Client: The target is inhibitor of vertebrate lysozyme, from Rhizobiaceae: MRKRILAIAAALSLSAAPICAQTASTSLAGNYLPSVLAASPAHRDSLMEMIKGQPGLPFWVRALVRQPRYVALASEEVAVKDKRMQLFRACEPRTCETSWIRVLYSEDGKRALLYVSDAKLGIKIFGDPTPEELTFLVRP

The starting design is a 93-residue minibinder: GYTEAEGGRQILANYLLIEAYVERRLGDRPITRAQVRRLRREVLALAEARKRAGDPDFAGLSERQFDVIFDVYIARRKRRVRRLRRAAGLPPA

A model of the two together, with the target as the first chain:
């Protein structure tokens, strides 16, 4: 008689099925930079305003919105002090080891920060990060 | 969270060294281009001395990464000084 009650584990596969699919393959923060830039005017506009006219950017970085041919990783949510922010990583397709970026966004996308590492052009940072924001931009 | 990887601690340590060194000498005064060049060299030498002495907070950063951190500090300082001077009715630096 108690065996049917202990089949709670089998019945509770309900609670595991939909959540496991999400947690096993992607995080809730798992958007990709090209998708976000295509879908969100706030993210697109703040990035474009930040990099417009700036020297020392690789071409693929200047073209992030117009030519989304770069490699992108799923975003992650990070806590910067008590604020939630969105961290994006991307790289040049054939030279990911030598040309890559991190972009840190406020939740609404209106504040953007960019860290660029390029073997030829060096390291550049944009958006006036605080020291706390900087630690997320340069982490591996 | 906020407690970041080892690299994050090293970035913060370098930022705080730069801040302490420059603020001790200039306080709220404007900074000239010549002073930026001089103070950069002086603080870099201090950071490298701490690295040679085995301080783990200074072990992992390149000079290029130090320069990025220094430039971030200087830009933020210049904005702060401009704001303070406007509030005091002083001309911009």
């Amino acid at each position: 008689m108690r065996k049917r009650i202990l089949a709670i584990a089998a019945a509770l596969s309900l609670s595991a099925a939909p959540i496991c699919a999400q947690t096993a393959s992607t995080s809730l923060a798992g958007n990709y930079l090209p998708s976000v830039l295509a879908a969100s005017p706030a993210h697109r506009d703040s990035l474009m305003e930040m990099i417009k006219g700036q020297p020392g950017l690789p071409f693929w970085v200047r073209a992030l919105v117009r030519q989304p041919r770069y490699v992108a990783l799923a975003s992650e949510e990070v806590a910067v002090k008590d604020k939630r922010m969105q961290l994006f990583r991307a790289c040049e397709p054939r030279t990911c080891e030598t040309s890559w970026i991190r972009v840190l966004y406020s939740e609404d996308g209106k504040r953007a920060l960019l860290y660029v590492s390029d073997a030829k052009l060096g390291i550049k940072i944009f958006g006036d990060p605080t020291p706390e924001e900087l630690t997320f931009l340069v982490r591996p | 969270g906020y407690t970041e990887a080892e690299g994050g601690r090293q970035i913060l340590a370098n930022y705080l060294l730069i801040e302490a060194y420059v603020e001790r000498r200039l306080g709220d005064r404007p900074i000239t281009r010549a002073q930026v060049r001089r103070l950069r060299r002086e603080v870099l030498a201090l950071a490298e001395a701490r690295k040679r002495a085995g301080d783990p907070d200074f072990a992992g950063l390149s000079e290029r990464q130090f320069d990025v951190i220094f430039d971030v500090y200087i830009a933020r300082r210049k904005r702060r000084v401009r704001r303070l001077r406007r509030a005091a009715g002083l001309p911009p630096a």

How does it sit?

Consultant: All structures and outcomes here are computed, not measured. The binder's first helix lays Ile11, Leu12 and Tyr15 against the target's Pro131 to Val138 stretch. On its third helix, Val68, Ile69 and Val72 cover target Ile123, Ile125, Pro129 and Leu134, while Arg79 pairs with target Asp128. This design is the current lead until a variant outranks it.

Client: Weaker or stronger: the binder with Y2E+V68M+R79E?

Consultant: Much weaker, by prediction. No reliable pose emerges. Binder Glu79 would face target Asp128, plausibly turning attraction into repulsion, though the substitutions cannot be separated.

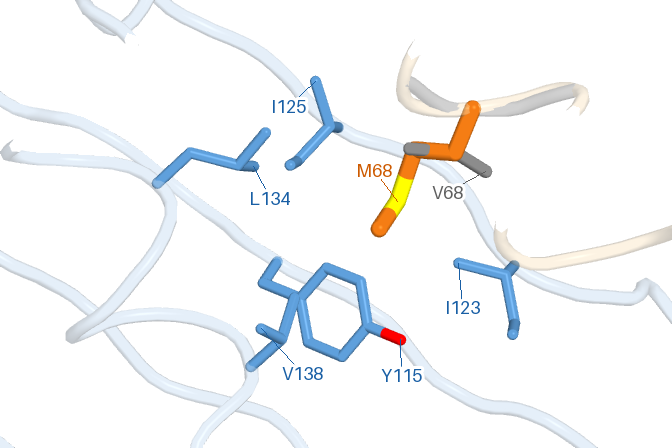
V68M overlaid on the earlier pose, with the old side chain gray, the new orange, and target residues, including Ile123 and Ile125, blue. Only one of the repeated predictions is pictured each time, with dashes for its possible hydrogen bonds; the text counts only contacts that most of the models share.

Client: Does Y2K+Y15V+R79L weaken the interaction?

Consultant: Yes, predicted binding drops sharply. The binder's placement is uncertain, but Leu79 cannot form a salt bridge with target Asp128, and Val15 may fall short of target Pro131.

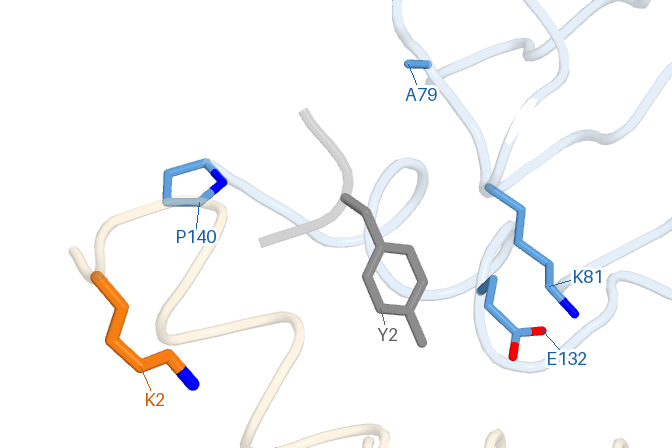
Y2K overlaid on the earlier pose, near target Glu132 and Pro140.

Client: Does E4L+L12E+R76L make this a better binder?

Consultant: No, a far worse one is predicted, with no dependable pose. Binder Leu12 rests on target Pro131 and Thr135, where burying glutamate could be costly.

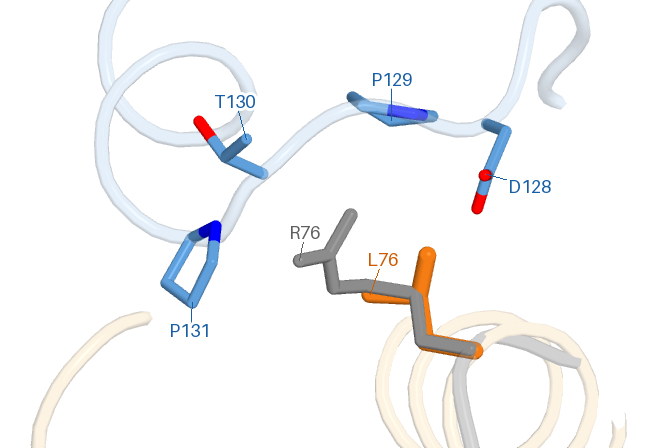
R76L overlaid on the earlier pose, near target Asp128 and Thr130.

Client: Is Q65W+V72E+R79H weaker or stronger?

Consultant: Far weaker in the model, which cannot place it reliably. Binder Glu72 would bring charge against nonpolar target Ile125 and Pro129, and mostly neutral His79 probably pairs poorly with target Asp128.

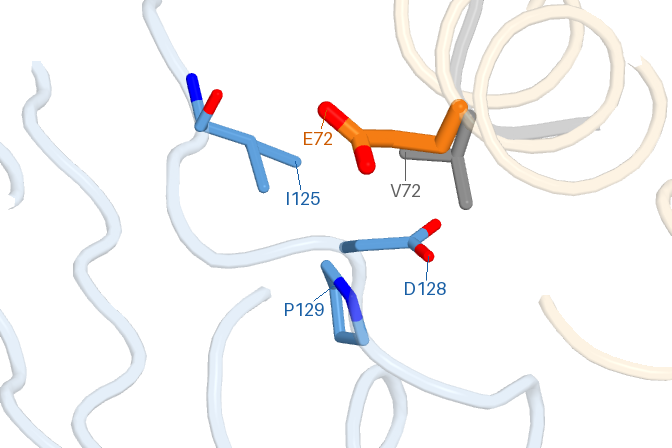
V72E beside target Ile125, Asp128 and Pro129.

Client: Does I11V weaken the interaction?

Consultant: No, the predicted interaction tightens greatly, making this the current lead. Binder Val11, one carbon smaller, still touches target Leu134, Thr135 and Val138. Binder Glu4 gains a salt bridge to target Arg102, and Gln65 a hydrogen bond to the backbone of target Arg139, although binder Leu12 and Arg64 lose packing. The smaller side chain may let the helices settle more favorably.

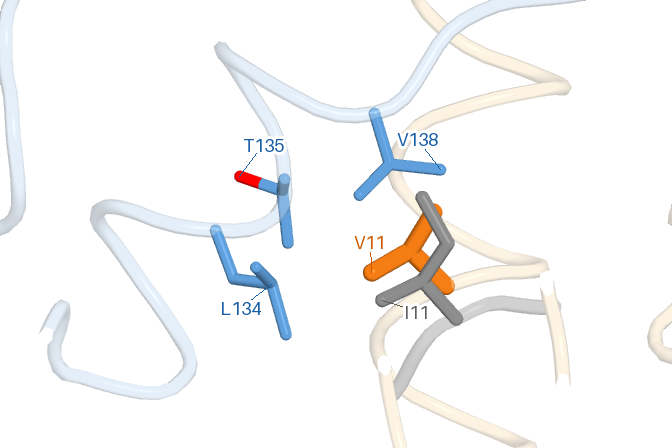
I11V beside target Leu134, Thr135 and Val138.

Client: Does Y2F+A47R+V72T improve the binder?

Consultant: No, it is predicted to be much worse. The pose shifts, binder residue 2 leaves target Pro140, and residue 72 loses target Leu134. Threonine resembles valine in shape, but its hydroxyl may suit that nonpolar patch poorly.

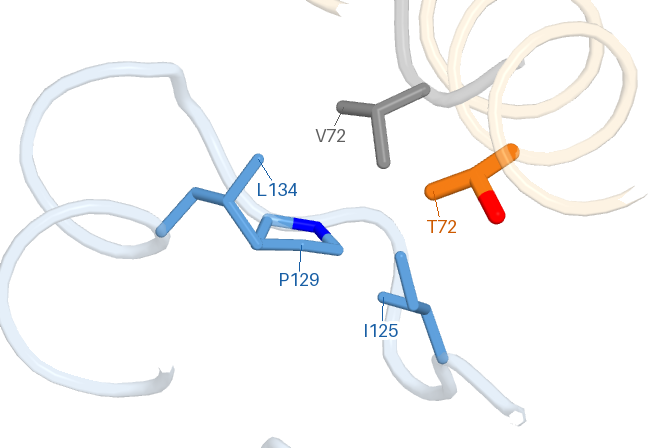
V72T beside target Ile125, Pro129 and Leu134.

Client: Weaker or stronger with E4H+Y15I+V68M?

Consultant: Much weaker, as computed, and without a trustworthy pose. Binder Glu4 pairs with target Arg102 and Arg139 in the current lead, and histidine lacks the negative charge for that, which may contribute.

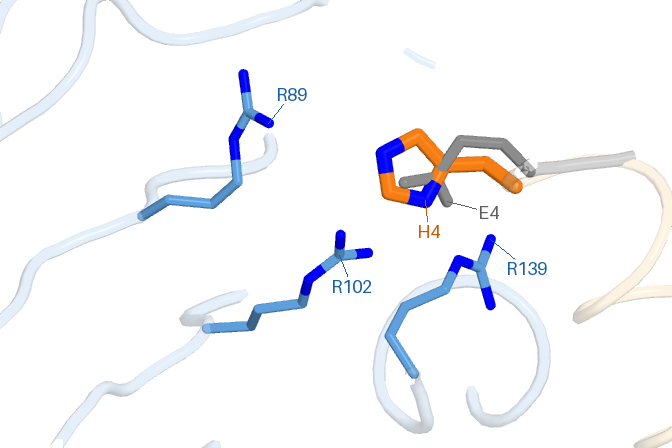
E4H overlaid on the earlier pose, near target Arg89, Arg102 and Arg139.

Client: Does G8R+Q65E+R77H loosen the interaction?

Consultant: No, it tightens in the prediction, and all three carry forward. Binder Arg8 lies against target Thr135 and Phe136, adding packing that glycine cannot offer. Glu65 keeps target Val138 and forms a salt bridge with target Arg139, while residue 77 stays out of contact. The first two look the likelier contributors, but neither is isolated.

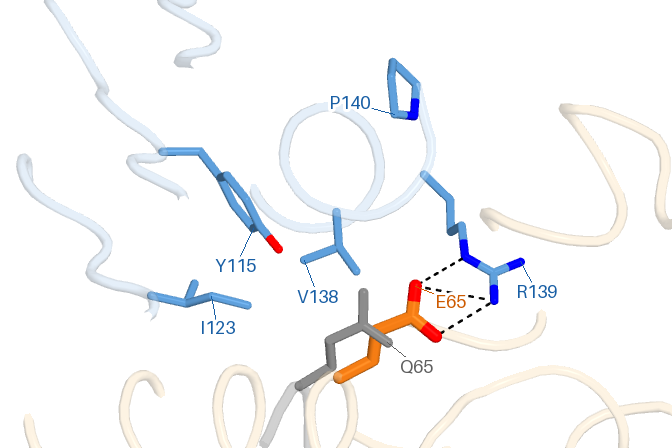
Q65E beside target Val138, Arg139 and Pro140.

Client: Does R8W+V72Y+R79N make a better binder?

Consultant: No, the expectation is a far worse one, with no settled pose. Binder Tyr72 may crowd valine's place against target Ile125, Pro129 and Leu134, and Asn79 offers target Asp128 no charge.

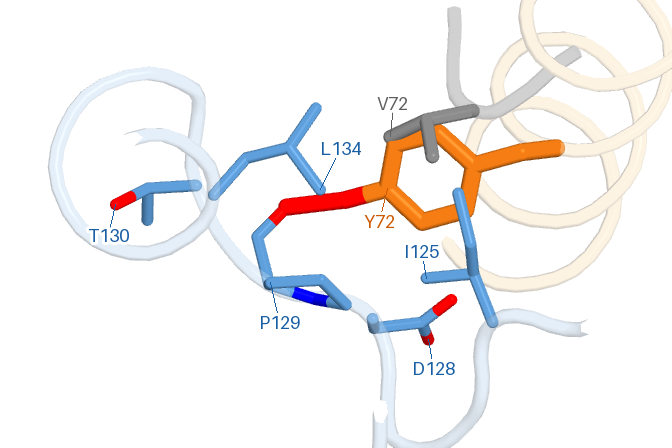
V72Y beside target Ile125, Pro129 and Leu134.

Client: Weaker or stronger: V11W+E65H+V68M?

Consultant: Weaker, by prediction. Binder Trp11 keeps most of valine's partners, but the pose shifts, perhaps to accommodate its bulk. His65 loses target Val138 and Arg139, and Met68 loses target Ile123 and Ile125.

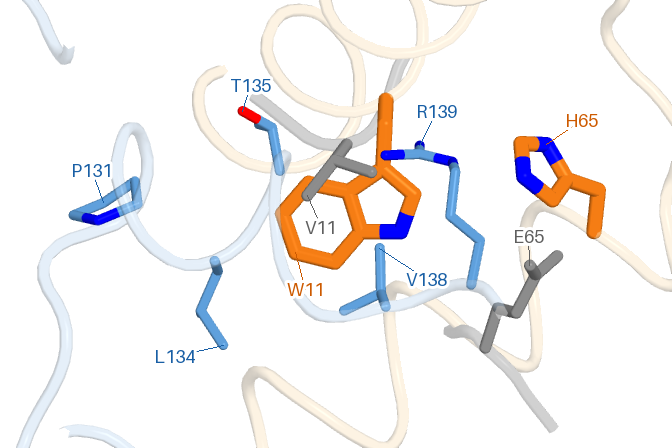
V11W+E65H beside target Leu134, Thr135, Val138 and Arg139.

Client: Does Y15F+G60S+R76K weaken the interaction?

Consultant: Yes, modelled binding weakens. Binder Lys76 gains a salt bridge to target Asp128, but Phe15 loses target Leu134, and target Arg139 trades binder residues 11, 60, 61 and 65 for Glu4. Serine may disfavor a loop shape that lets binder Gly60 hydrogen-bond to that arginine.

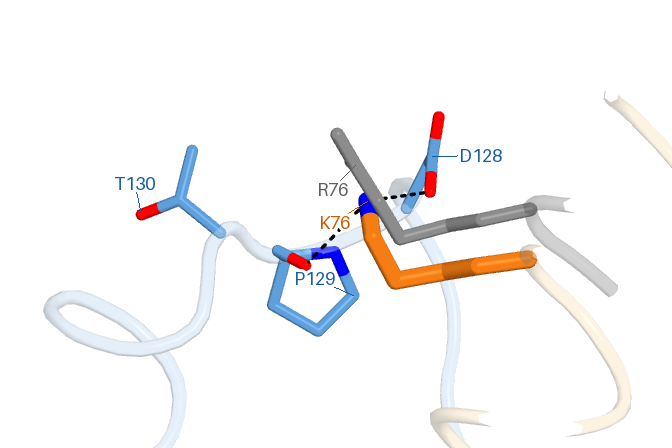
R76K beside target Asp128, Pro129 and Thr130.

Client: Is the binder better with S62R+R64L+R79K?

Consultant: Yes, it is predicted to be, and it becomes the current lead. Binder Arg62 grazes target Ile123 and Pro140, Leu64 retains target Ile123, and Lys79 preserves the salt bridge to target Asp128. Binder Glu4 also regains target Arg102. Leucine may suit its nonpolar partner better than arginine does, but the gain belongs to the set.

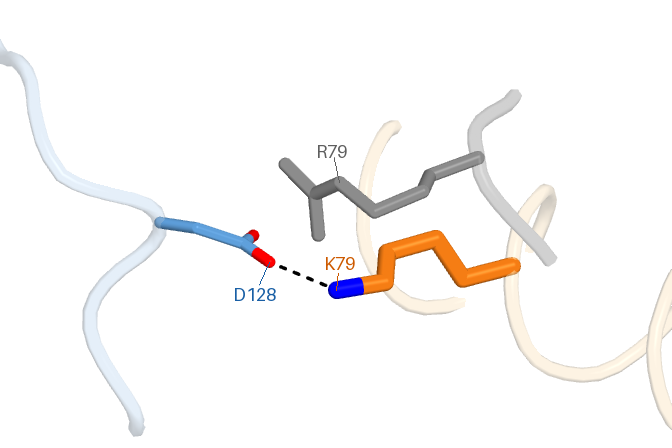
R79K beside target Asp128.

Client: Is V68M+I69W+R76Y weaker or stronger?

Consultant: Far weaker in the model, with no credible pose. Binder Val68 fits against target Ile123 and Ile125, and Ile69 against target Leu134 and Val138, so enlarging both could overfill this face.

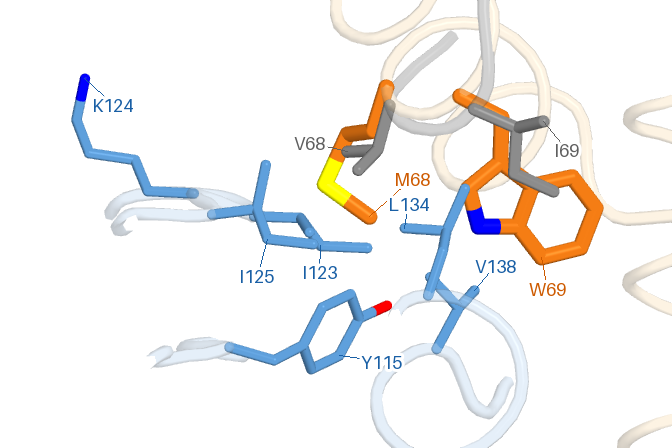
V68M+I69W overlaid on the earlier pose, near target Ile123, Ile125, Leu134 and Val138.

Client: Does R8K+L64A+I69Y weaken binding?

Consultant: Yes, the predicted loss is large. Binder Lys8 and Tyr69 keep their packing partners, but the short Ala64 scarcely reaches target Ile123. Binder Glu4 also loses its salt bridges to target Arg102 and Arg139, suggesting effects beyond the substituted sites.

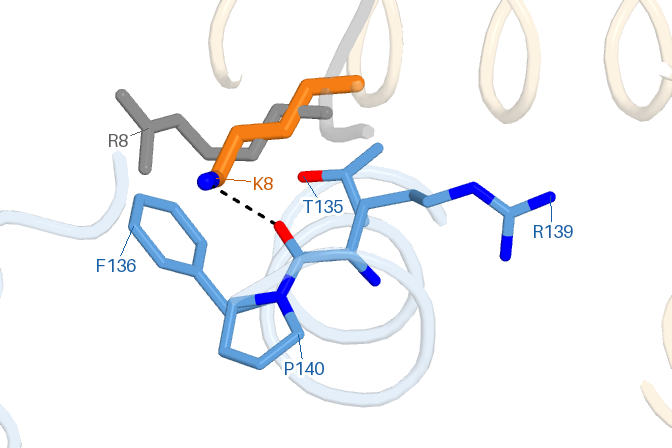
R8K beside target Thr135, Phe136 and Arg139.

Client: Does E65D+I69R+K79R improve the binder?

Consultant: No, it is computed to be far worse. It adopts a different pose, with none of these residues in steady contact. Binder Arg69 would put charge against target Leu134 and Val138, a plausible reason for the move.

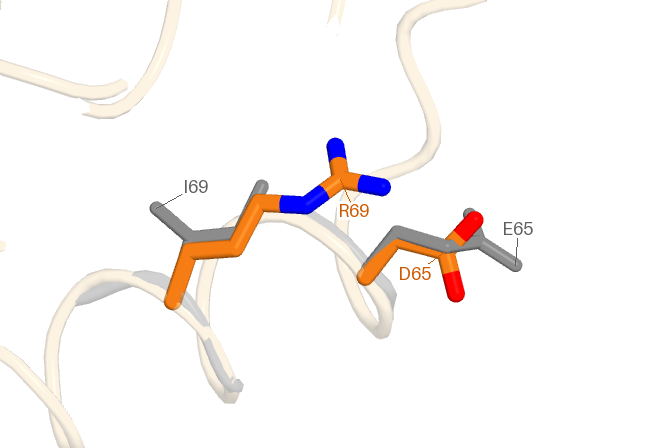
E65D+I69R with the old binder overlaid on the new pose, and no target residue near enough to draw.

Client: Weaker or stronger with R62V+V68Y+R76W?

Consultant: Much weaker, by prediction. Binder Tyr68 swaps target Ile123 for Lys124 and hydrogen-bonds to the backbone of target Ile125, while Trp76 spreads across target Pro129 to Pro131. However, the pose shifts and binder Glu4 loses target Arg102, so local gains may come at the expense of overall fit.

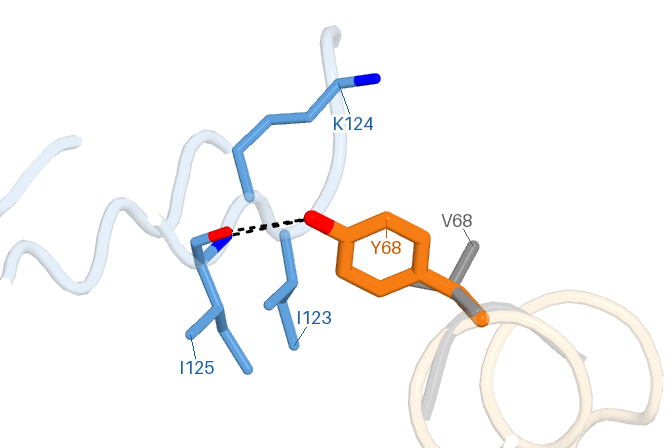
V68Y near target Ile123, Lys124 and Ile125, with the old binder overlaid on the new pose.

Client: Does R8M+L12I+E65D weaken the interaction?

Consultant: Yes, greatly, according to the prediction. Binder Met8 keeps arginine's packing and Ile12 gains some, but Asp65 loses glutamate's contacts with target Ile123, Val138, Arg139 and Pro140. Aspartate has the same charge but seems too short.

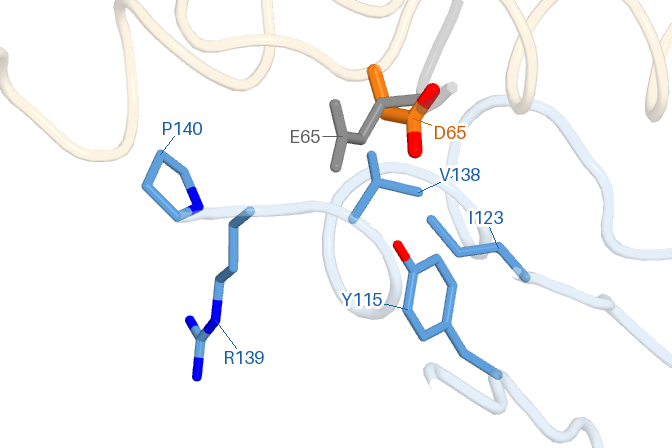
E65D near target Tyr115, Ile123, Val138 and Arg139.

Client: Does I69Y make this a better binder?

Consultant: No, a worse one is predicted. Binder Tyr69 still touches target Leu134 and Val138, so its own contacts do not explain the drop. Binder Tyr2 loses target Pro140 and Glu4 its backbone hydrogen bond to target Arg139, hinting that the ring disturbs the wider fit.

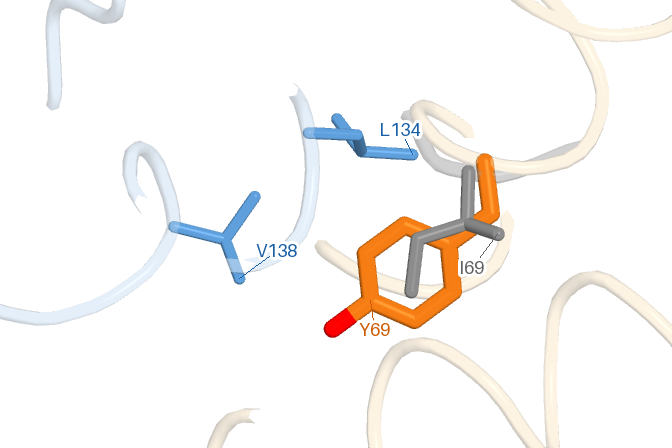
I69Y beside target Leu134 and Val138.

Client: Which design ranks highest overall?

Consultant: The one carrying G8R+I11V+S62R+R64L+Q65E+R77H+R79K, predicted to bind far better than the start, with a confidently modelled interface: GYTEAEGRRQVLANYLLIEAYVERRLGDRPITRAQVRRLRREVLALAEARKRAGDPDFAGLRELEFDVIFDVYIARHKKRVRRLRRAAGLPPA

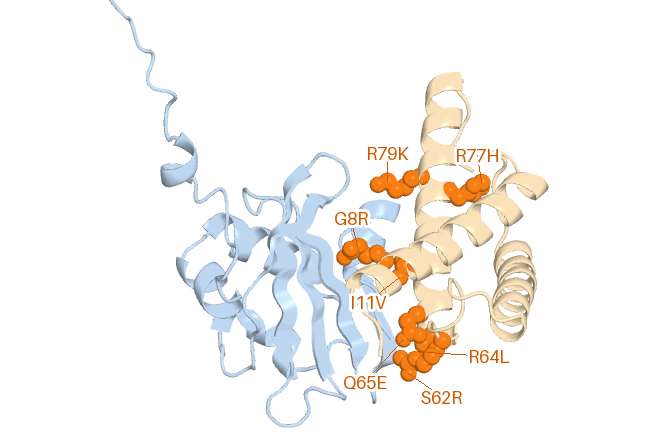
The whole final complex, with the target pale blue, the binder pale orange, and side chains that differ from the start as orange spheres.

Client: What does this target want from a binder?

Consultant: The predictions favor a compact nonpolar center: binder Val11 and Ile69 on target Leu134 and Val138, with Leu64, Val68 and Val72 along target Ile123 and Ile125. Only positions 11 and 69 are tested alone, favoring valine over isoleucine and isoleucine over tyrosine, respectively.

Around that center, they favor binder Glu4 facing target Arg102 and Arg139, a positive residue 79 facing target Asp128, and glutamate's reach at 65. Binder Arg8 covers target Thr135 and Phe136, while Tyr15 and Arg76 meet target Pro131.

They disfavor designs with larger side chains at binder 68, 69 or 72, charge at 69 or 72, aspartate at 65, or loss of the charges at 4 and 79, though most of that evidence comes from combined substitutions.